# Fitting a helical minibinder to a DUF7226 domain

The surface covered in this run was a patch of helices and neighbouring loops on a DUF7226 domain-containing protein from Cyanobacteriota. Leucine, methionine, valine and tyrosine side chains lay exposed there among many acidic residues, and a 63-residue minibinder lay across them with its first and third helices.

Target sequence: MYRFTYFDDQIKSMLSDRNAFWDAELVQELSPVLETLKQCGEVEGASCGRKPGVTELVYELRGRSFQITYSVDVARKEIRFYEFKQMSHSIDWRTALEQDLHSGEEQPVYIPQIGDPYKFIRTVELIYCGINTPKDLGIAFGSGAKKDKDLARRGDYLGRPVIEIGLASRYQVEKQSASIYVLTERGQRIAQSNDLETRERLLAEALLGFYPIQMIIEETTYGDNALTKELIQEIISLVTLGDCGGSTVPRRASSLRALVNWVARYAGIPMRRGGDDGFQLYIPYIYGR

Starting binder: MDKEEEERFASILKRKIQRLAQSGHKNAEELEELLEELEEAIENGSEDVEELMKEIIKLIRKR

Backbone model:
Amino acid sequence: MYRFTYFDDQIKSMLSDRNAFWDAELVQELSPVLETLKQCGEVEGASCGRKPGVTELVYELRGRSFQITYSVDVARKEIRFYEFKQMSHSIDWRTALEQDLHSGEEQPVYIPQIGDPYKFIRTVELIYCGINTPKDLGIAFGSGAKKDKDLARRGDYLGRPVIEIGLASRYQVEKQSASIYVLTERGQRIAQSNDLETRERLLAEALLGFYPIQMIIEETTYGDNALTKELIQEIISLVTLGDCGGSTVPRRASSLRALVNWVARYAGIPMRRGGDDGFQLYIPYIYGR
Amino acid sequence: MDKEEEERFASILKRKIQRLAQSGHKNAEELEELLEELEEAIENGSEDVEELMKEIIKLIRKR
């Protein structure tokens, strides 16, 4: 019925050479999905939307052991796979939203200016290896700054978000002017893992415990709002009540949107999307990289 | 902050508090009381609205 095509040879191999790549759970769960797609061109539970510059709808289906992203051309009877991820465990995102995974702090919440999840992982790794002052983090990330204060400020752009999602805390060393970052138990588990998939899962769990992200997800799943830049800016304004600095809200909204979309993709969260802009965030690394 | 924006913020906070109450969060009763005070303050045009929102946010962050 429908012909399968693939974005690249790696995806083709992983979805076609089942003896080489599939464990028993994947065989049991994904085989009937692919058969249904082949016969009917659709399957229950897939999310869909549009991407800028792409005319066809893009679908995402997340199961317990896999996540696939694909498009359907009904006229040509063709399905094109863009992404395949094999997973050993899924995150129960509904339970994660109901649990308070991070403690509150006295200072205003810090909304990250970094939207790249892998910079969080790298920062945790650096702290684990003893690069644990703001200045040393600034140096390790290649800041061009010359003065210690400027290096330290650059390092804090990396360290403060890691604190806010519960992967580190700040510790004032007695009789020193500079504090150090100290990993929490969660941060240590990320740093000690040798497996990228485990590090991604632990990071996703930490992000799901960050209450501004929880609010965005709650408004777009349990609430009636779509995921839009305006919603994210509104939530930032609410949780900071003016402490964020008005000129940085749009930049922080972009960073937070990237983190929320990464978590939602990883955990299979069915957020209500704002038209084409919503689905840009699922697929931009396939088309805009 | 105008009254329409305050009502939108209160709606977002209400949803969050409802989810925390369903999960058995230990501060859920206090949060519900603060939400009622917030809604009343918004309706009456009280100057306490921002302080109540700050108190709710602080309490949501606690474990």

All structures and binding effects here were computed rather than measured, and could be mistaken.

At the start, binder F9, I12 and L13 gathered around target L238, while R8, R15, K16 and R19 on the same helix paired with target glutamates. On the third helix, binder M53, K54, I57 and R61 covered a stretch from target L241 to Y211 and E164. Each variant was made from, and compared with, the best design so far, called the reference.

## 1. Positions 16, 57 and 63

The variant with K to A at position 16, I to V at position 57 and R to Y at position 63 was predicted to bind far worse. It had no reliable placement on the target, so only the old contacts could be read. Binder K16 had bonded to target Q214 and E218 and lain against M215, binder I57 had rested on target Y211 and V239, and binder R63 had hydrogen-bonded to the backbone of target D100. Shortening two interface side chains plausibly cost packing, but no mutation could be singled out.

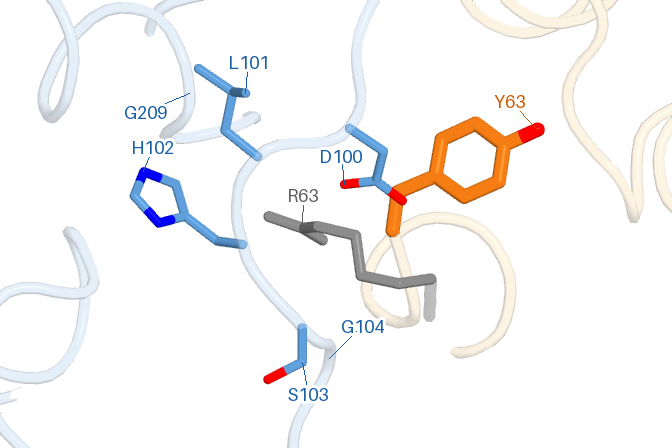
R to Y at position 63, laid onto the earlier pose near target D100, L101 and H102, with the old side chain gray, the new one orange and target residues blue. The close-ups each come from a single predicted structure, whose polar contacts are dashed; the description keeps to bonds found in a majority of the models.

## 2. Positions 23 and 50

For S to T at position 23 with E to I at position 50, the predicted outcome against the reference was a loss. Binder T23 touched target E98 as the serine had, and binder I50 only grazed target L241, like the glutamate before it. Elsewhere, binder I57 picked up target L241 and binder I12 left target E234. These shifts hardly explained the result. Both new residues are beta-branched, which helices tend to disfavor, so the cost may have lain within the binder.

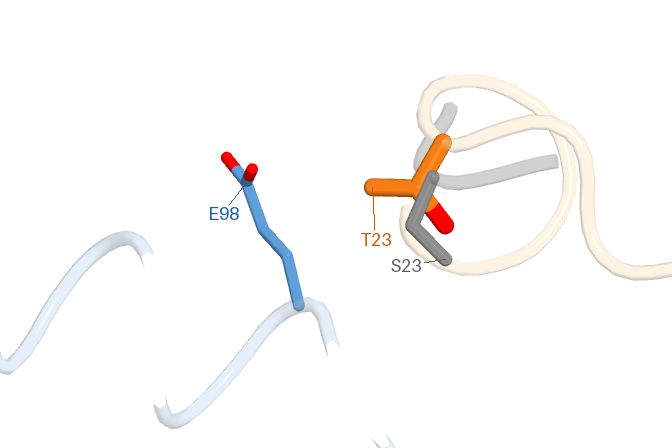
S to T at position 23, beside target E98.

## 3. Positions 9 and 19

With F to W at position 9 and R to W at position 19, predicted binding weakened sharply, and the model could not settle on a complex. Binder F9 had lain over target E234, S237 and L238. Binder R19 had reached along target E218, making a salt bridge to E98 and a hydrogen bond to Y222. Tryptophan may have been too bulky at either site, and it could not replace the salt bridge.

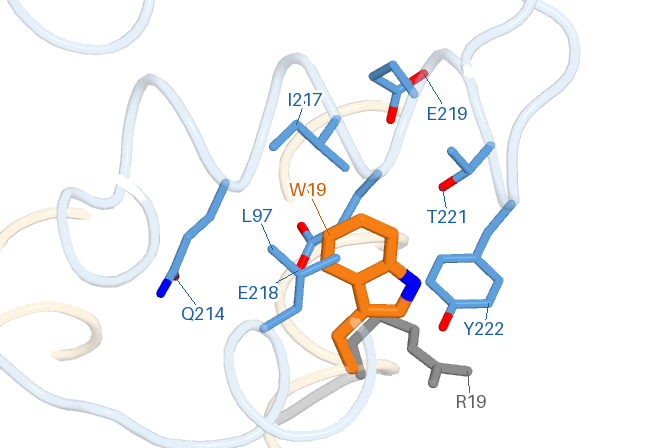
R to W at position 19, laid onto the earlier pose near target L97, E218 and Y222.

## 4. Position 13

Next came L to V at position 13. Predicted affinity fell steeply, and the docking became uncertain. Binder L13 had leaned against target L238, a modest-looking contact, yet this mutation alone was enough to unsettle the interface. Valine is shorter and branches closer to the backbone, so it probably could not fill the same space.

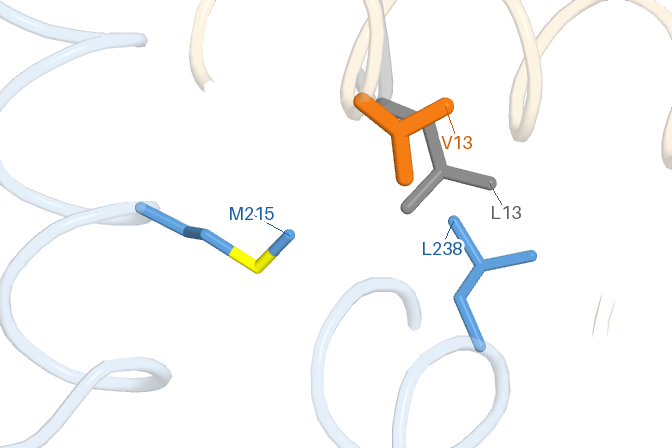
L to V at position 13, with target M215 and L238.

## 5. Position 63

The variant with R to Q at position 63 probably bound about as well as the reference, going by the prediction. The binder's last residue moved its packing and backbone hydrogen bond from target D100 to L101, and binder I12 lost touch with target E234. A backbone partner needs no countercharge, which may be why a neutral polar side chain served equally. The reference kept its arginine.

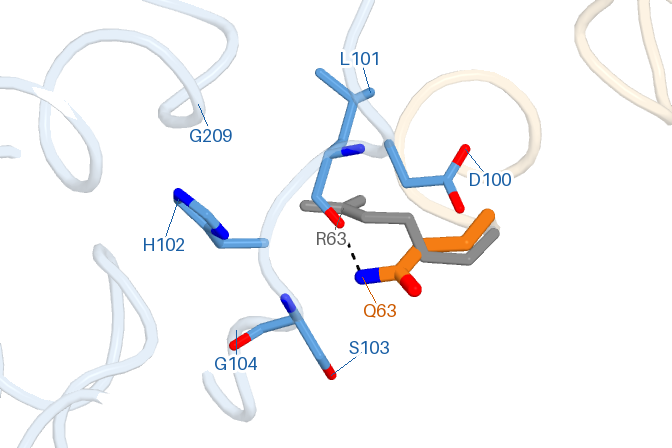
R to Q at position 63, beside the target loop containing D100 and L101.

## 6. Positions 19 and 62

For R to Q at position 19 with K to V at position 62, the computed outcome was a heavy loss. No trustworthy binding mode emerged. Glutamine gave up the salt bridge to target E98 and offered little nonpolar surface in exchange. Binder K62 had only brushed target D100 and G104, making position 19 the likelier cause, although a valine near the end of the helix could have contributed.

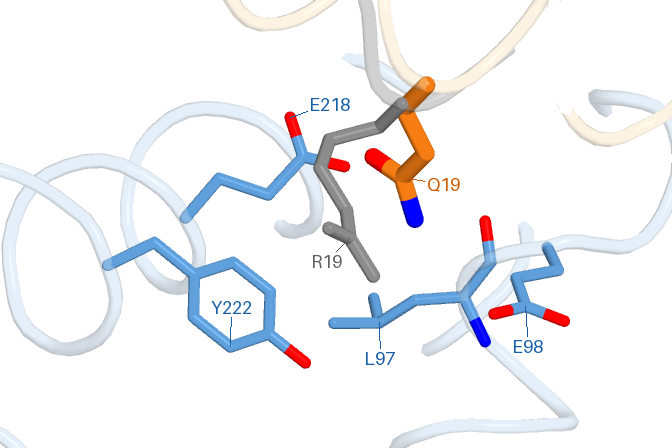
R to Q at position 19, with target L97, E98, E218 and Y222.

## 7. Positions 15 and 61

With R to Q at position 15 and R to M at position 61, modelled binding dropped greatly, leaving the binder without a dependable position. Binder R15 had stretched across target E218, Y222 and G223 and paired with E219. Binder R61 had lain on target V109 and Y211, bonded to the Q107 backbone and paired with E164. Arginine suits such sites because its stem packs while its tip binds a carboxylate. Neither replacement carried that charge, though their shares of the loss were unknown.

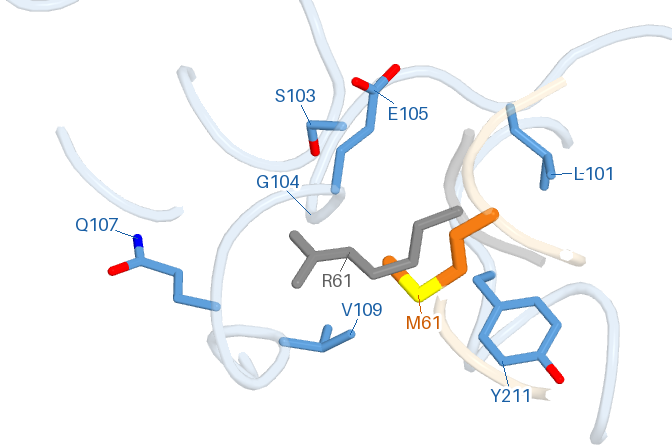
R to M at position 61, near target Q107, V109 and Y211.

## 8. Positions 13, 15 and 57

This variant combined L to I at position 13, R to E at position 15 and I to L at position 57. Expected affinity was much lower, and no convincing complex formed in the model. A glutamate at binder position 15 would face target E218 and E219, presumably turning attraction into repulsion. The other mutations reshaped side chains that had met target L238, Y211 and V239, and their effects could not be separated from the charge reversal.

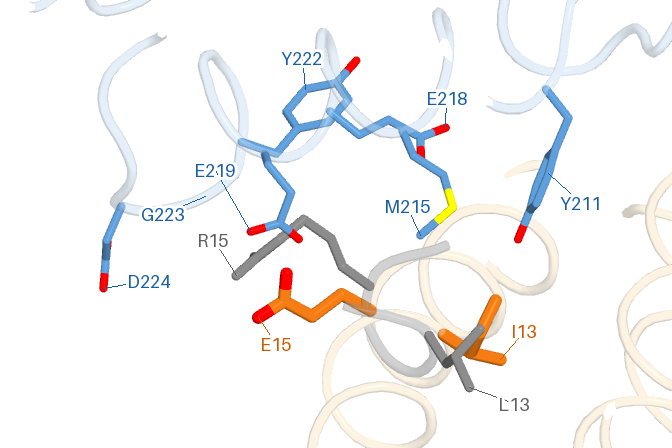
R to E at position 15 and L to I at position 13, with target M215, E218 and E219.

## 9. Positions 9, 12 and 63

The variant with F to Y at position 9, I to F at position 12 and R to K at position 63 was predicted to bind much more weakly. Its placement was unresolved. Binder I12 had fitted among target E219, E234 and L238, next to binder F9, so a new ring and an added hydroxyl may have crowded this cluster. The lysine seemed a lesser suspect, since position 63 had tolerated glutamine.

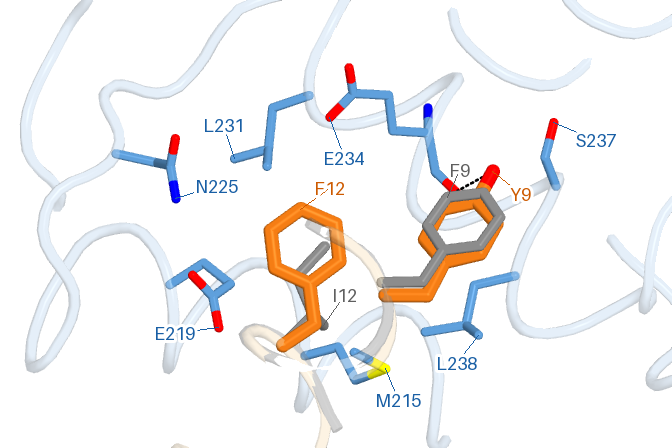
I to F at position 12 and F to Y at position 9, near target E219, E234, S237 and L238.

## 10. Position 16

For K to F at position 16, the predicted outcome was a gain. The lysine's hydrogen bond to target Q214 and salt bridge to E218 disappeared, and the ring settled against Q214 and M215. Binder R19 took over the pairing with target E218, while binder I12 again left target E234.

Covering a methionine with an aromatic ring was apparently worth more than the lysine's polar bonds, especially with a neighbour available to meet the acid. Alanine, tried here in the first variant, would have offered no such cover. This became the reference.

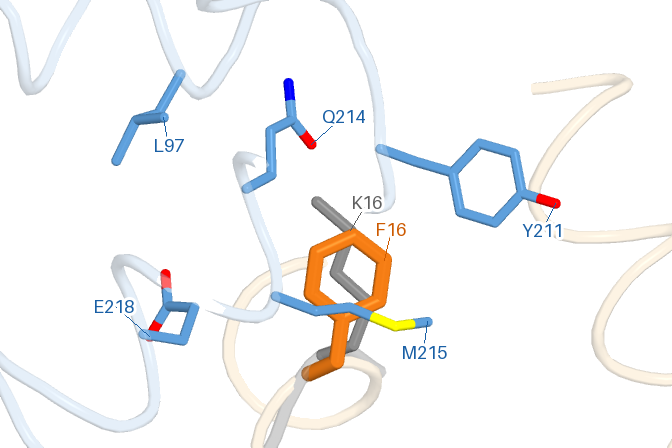
K to F at position 16, with target Y211, Q214, M215 and E218.

## 11. Positions 19 and 57

With R to F at position 19 and I to L at position 57, predicted binding improved. Binder F19 gave up the salt bridge to target E218 but stayed against that residue and reached R94 and L97. Binder L57 kept target Y211 and V239 and added L241. Elsewhere, binder F16 gained target Y211 and binder I12 regained target E234.

Broader nonpolar contact was the likely benefit, though neither mutation was tested alone. Tryptophan and glutamine at position 19, and this same leucine at 57, had appeared in losing variants, but with different partners and before F16. Both mutations were carried forward.

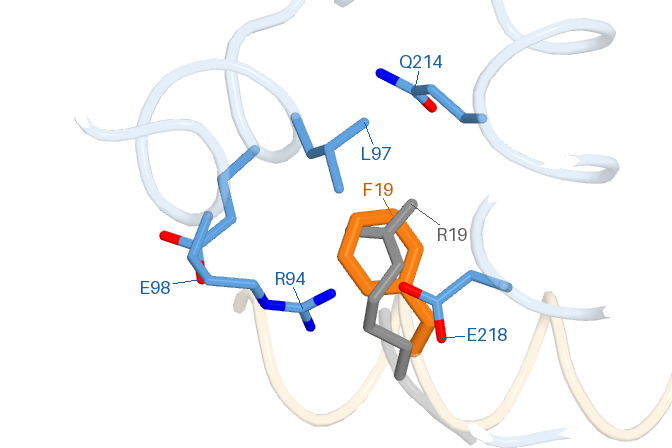
R to F at position 19, with target R94, L97 and E218.

## 12. Position 13

Here L to I at position 13 was made alone. Computed affinity declined severely. The isoleucine only skimmed target M215 and L238, where leucine had sat firmly on L238. The neighbours loosened too, binder F9 losing target E234 and binder I12 losing target I235. Since isoleucine and leucine are isomers, this and the valine result pointed to shape: the site seemed to need leucine's branching farther from the backbone.

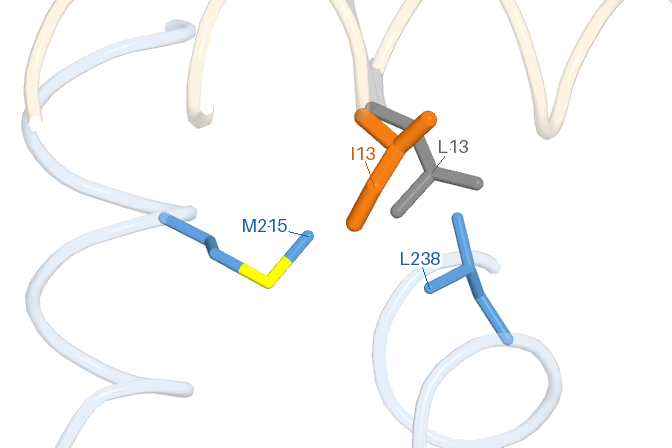
L to I at position 13, with target M215 and L238.

## 13. Positions 20 and 23

The variant with L to N at position 20 and S to T at position 23 bound far worse in the prediction. Neither residue at binder position 20 had a lasting target contact, and T23 still touched target E98. However, binder F16 lost target Y211 and binder R63 lost its packing against target D100. Asparagine may have weakened the binder's own core or helix, but the threonine had now featured in two losses and could not be cleared.

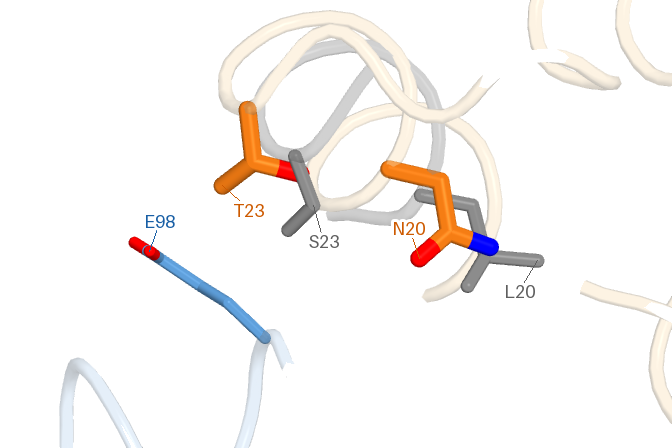
S to T at position 23 and L to N at position 20, with target E98.

## 14. Positions 22, 37 and 48

For Q to R at position 22, E to R at position 37 and D to A at position 48, the modelled outcome was a gain. Binder Q22 had made no persistent contact, whereas R22 formed a salt bridge with target E218, restoring a pairing lost when position 19 became phenylalanine. Binder R63 also gained a hydrogen bond to target Q214.

Binder positions 37 and 48 stayed clear of the target, but all three mutations made the binder more positive, which might suit this acidic surface. The salt bridge therefore could not take sole credit. All three entered the reference.

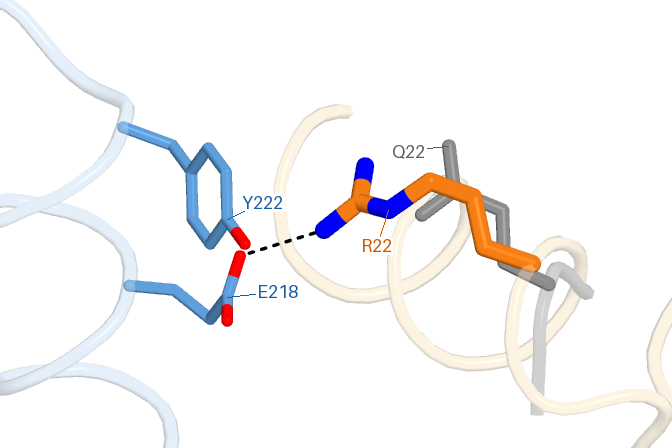
Q to R at position 22, with target E218 and Y222.

## 15. Positions 15, 57 and 61

With R to K at position 15, L to M at position 57 and R to Q at position 61, predicted binding weakened drastically. The binder shifted on the target, and none of the new side chains held a stable contact. Gone were the salt bridges from binder R15 to target E219 and from binder R61 to target E164, along with R61's bonds to the G104 and E106 backbone. Binder position 57 left target V239 and L241, and binder R63 left target Q214. Keeping a positive charge at 15 did not rescue the combination, though lysine itself was not necessarily responsible.

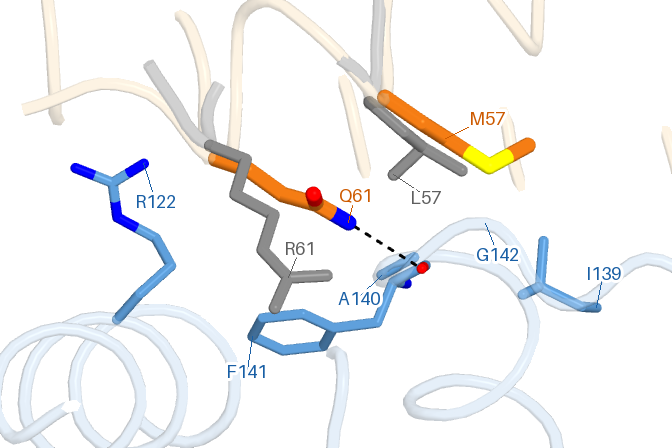
R to Q at position 61 and L to M at position 57, with the old binder laid onto the new pose near target R122, I139 and F141.

## 16. Positions 57 and 60

This variant carried L to F at position 57 and I to H at position 60. Predicted affinity was far poorer, with no well-defined docking. Binder L57 had nestled against target V239 and L241, and binder I60 against target Y211. A rigid phenyl ring may have overfilled the first site, while histidine brought polarity to the second. Either could have disturbed the third helix's fit.

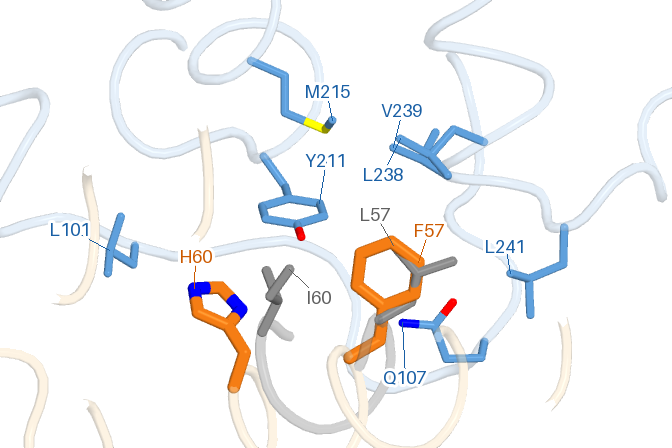
L to F at position 57 and I to H at position 60, with target Y211, V239 and L241.

## What the target wants from a binder

The best design was variant 14, with F16, F19, R22, R37, A48 and L57 replacing the starting residues. It was predicted to bind far better than the start, through a confidently modelled interface.

Final binder: MDKEEEERFASILKRFIQFLARSGHKNAEELEELLERLEEAIENGSEAVEELMKEILKLIRKR

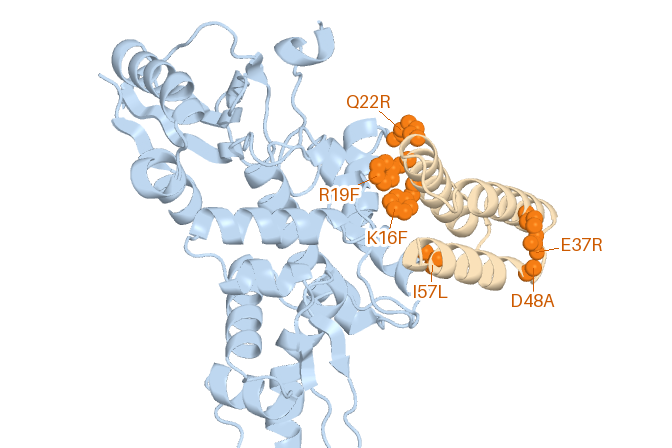
The whole final complex, with the target pale blue, the binder pale orange and side chains that differ from the start as orange spheres.

The predictions favored a closely fitted nonpolar centre. Binder F9, I12 and L13 surrounded target L238, and F16 covered target Y211, Q214 and M215. Leucine at 13 and phenylalanine at 16 had the clearest support, because those positions were changed alone. Binder F19 against target L97 and L57 against target V239 and L241 were favored as a pair, while binder M53 and K54 met target L241 and binder I60 met target Y211.

Around that centre, the predictions favored arginines facing acids: binder R15 with target E219, R22 with E218 and R61 with E164. Binder R8 paired with target E234 but was never varied, and position 63 accepted glutamine.

The clearest thing to avoid was a beta-branched residue at binder position 13. On the weaker evidence of combined mutations, the predictions also disfavored larger side chains at 9, 12 and 57, replacing the arginines at 15 and 61, threonine at 23, and polar residues at 20 and 60.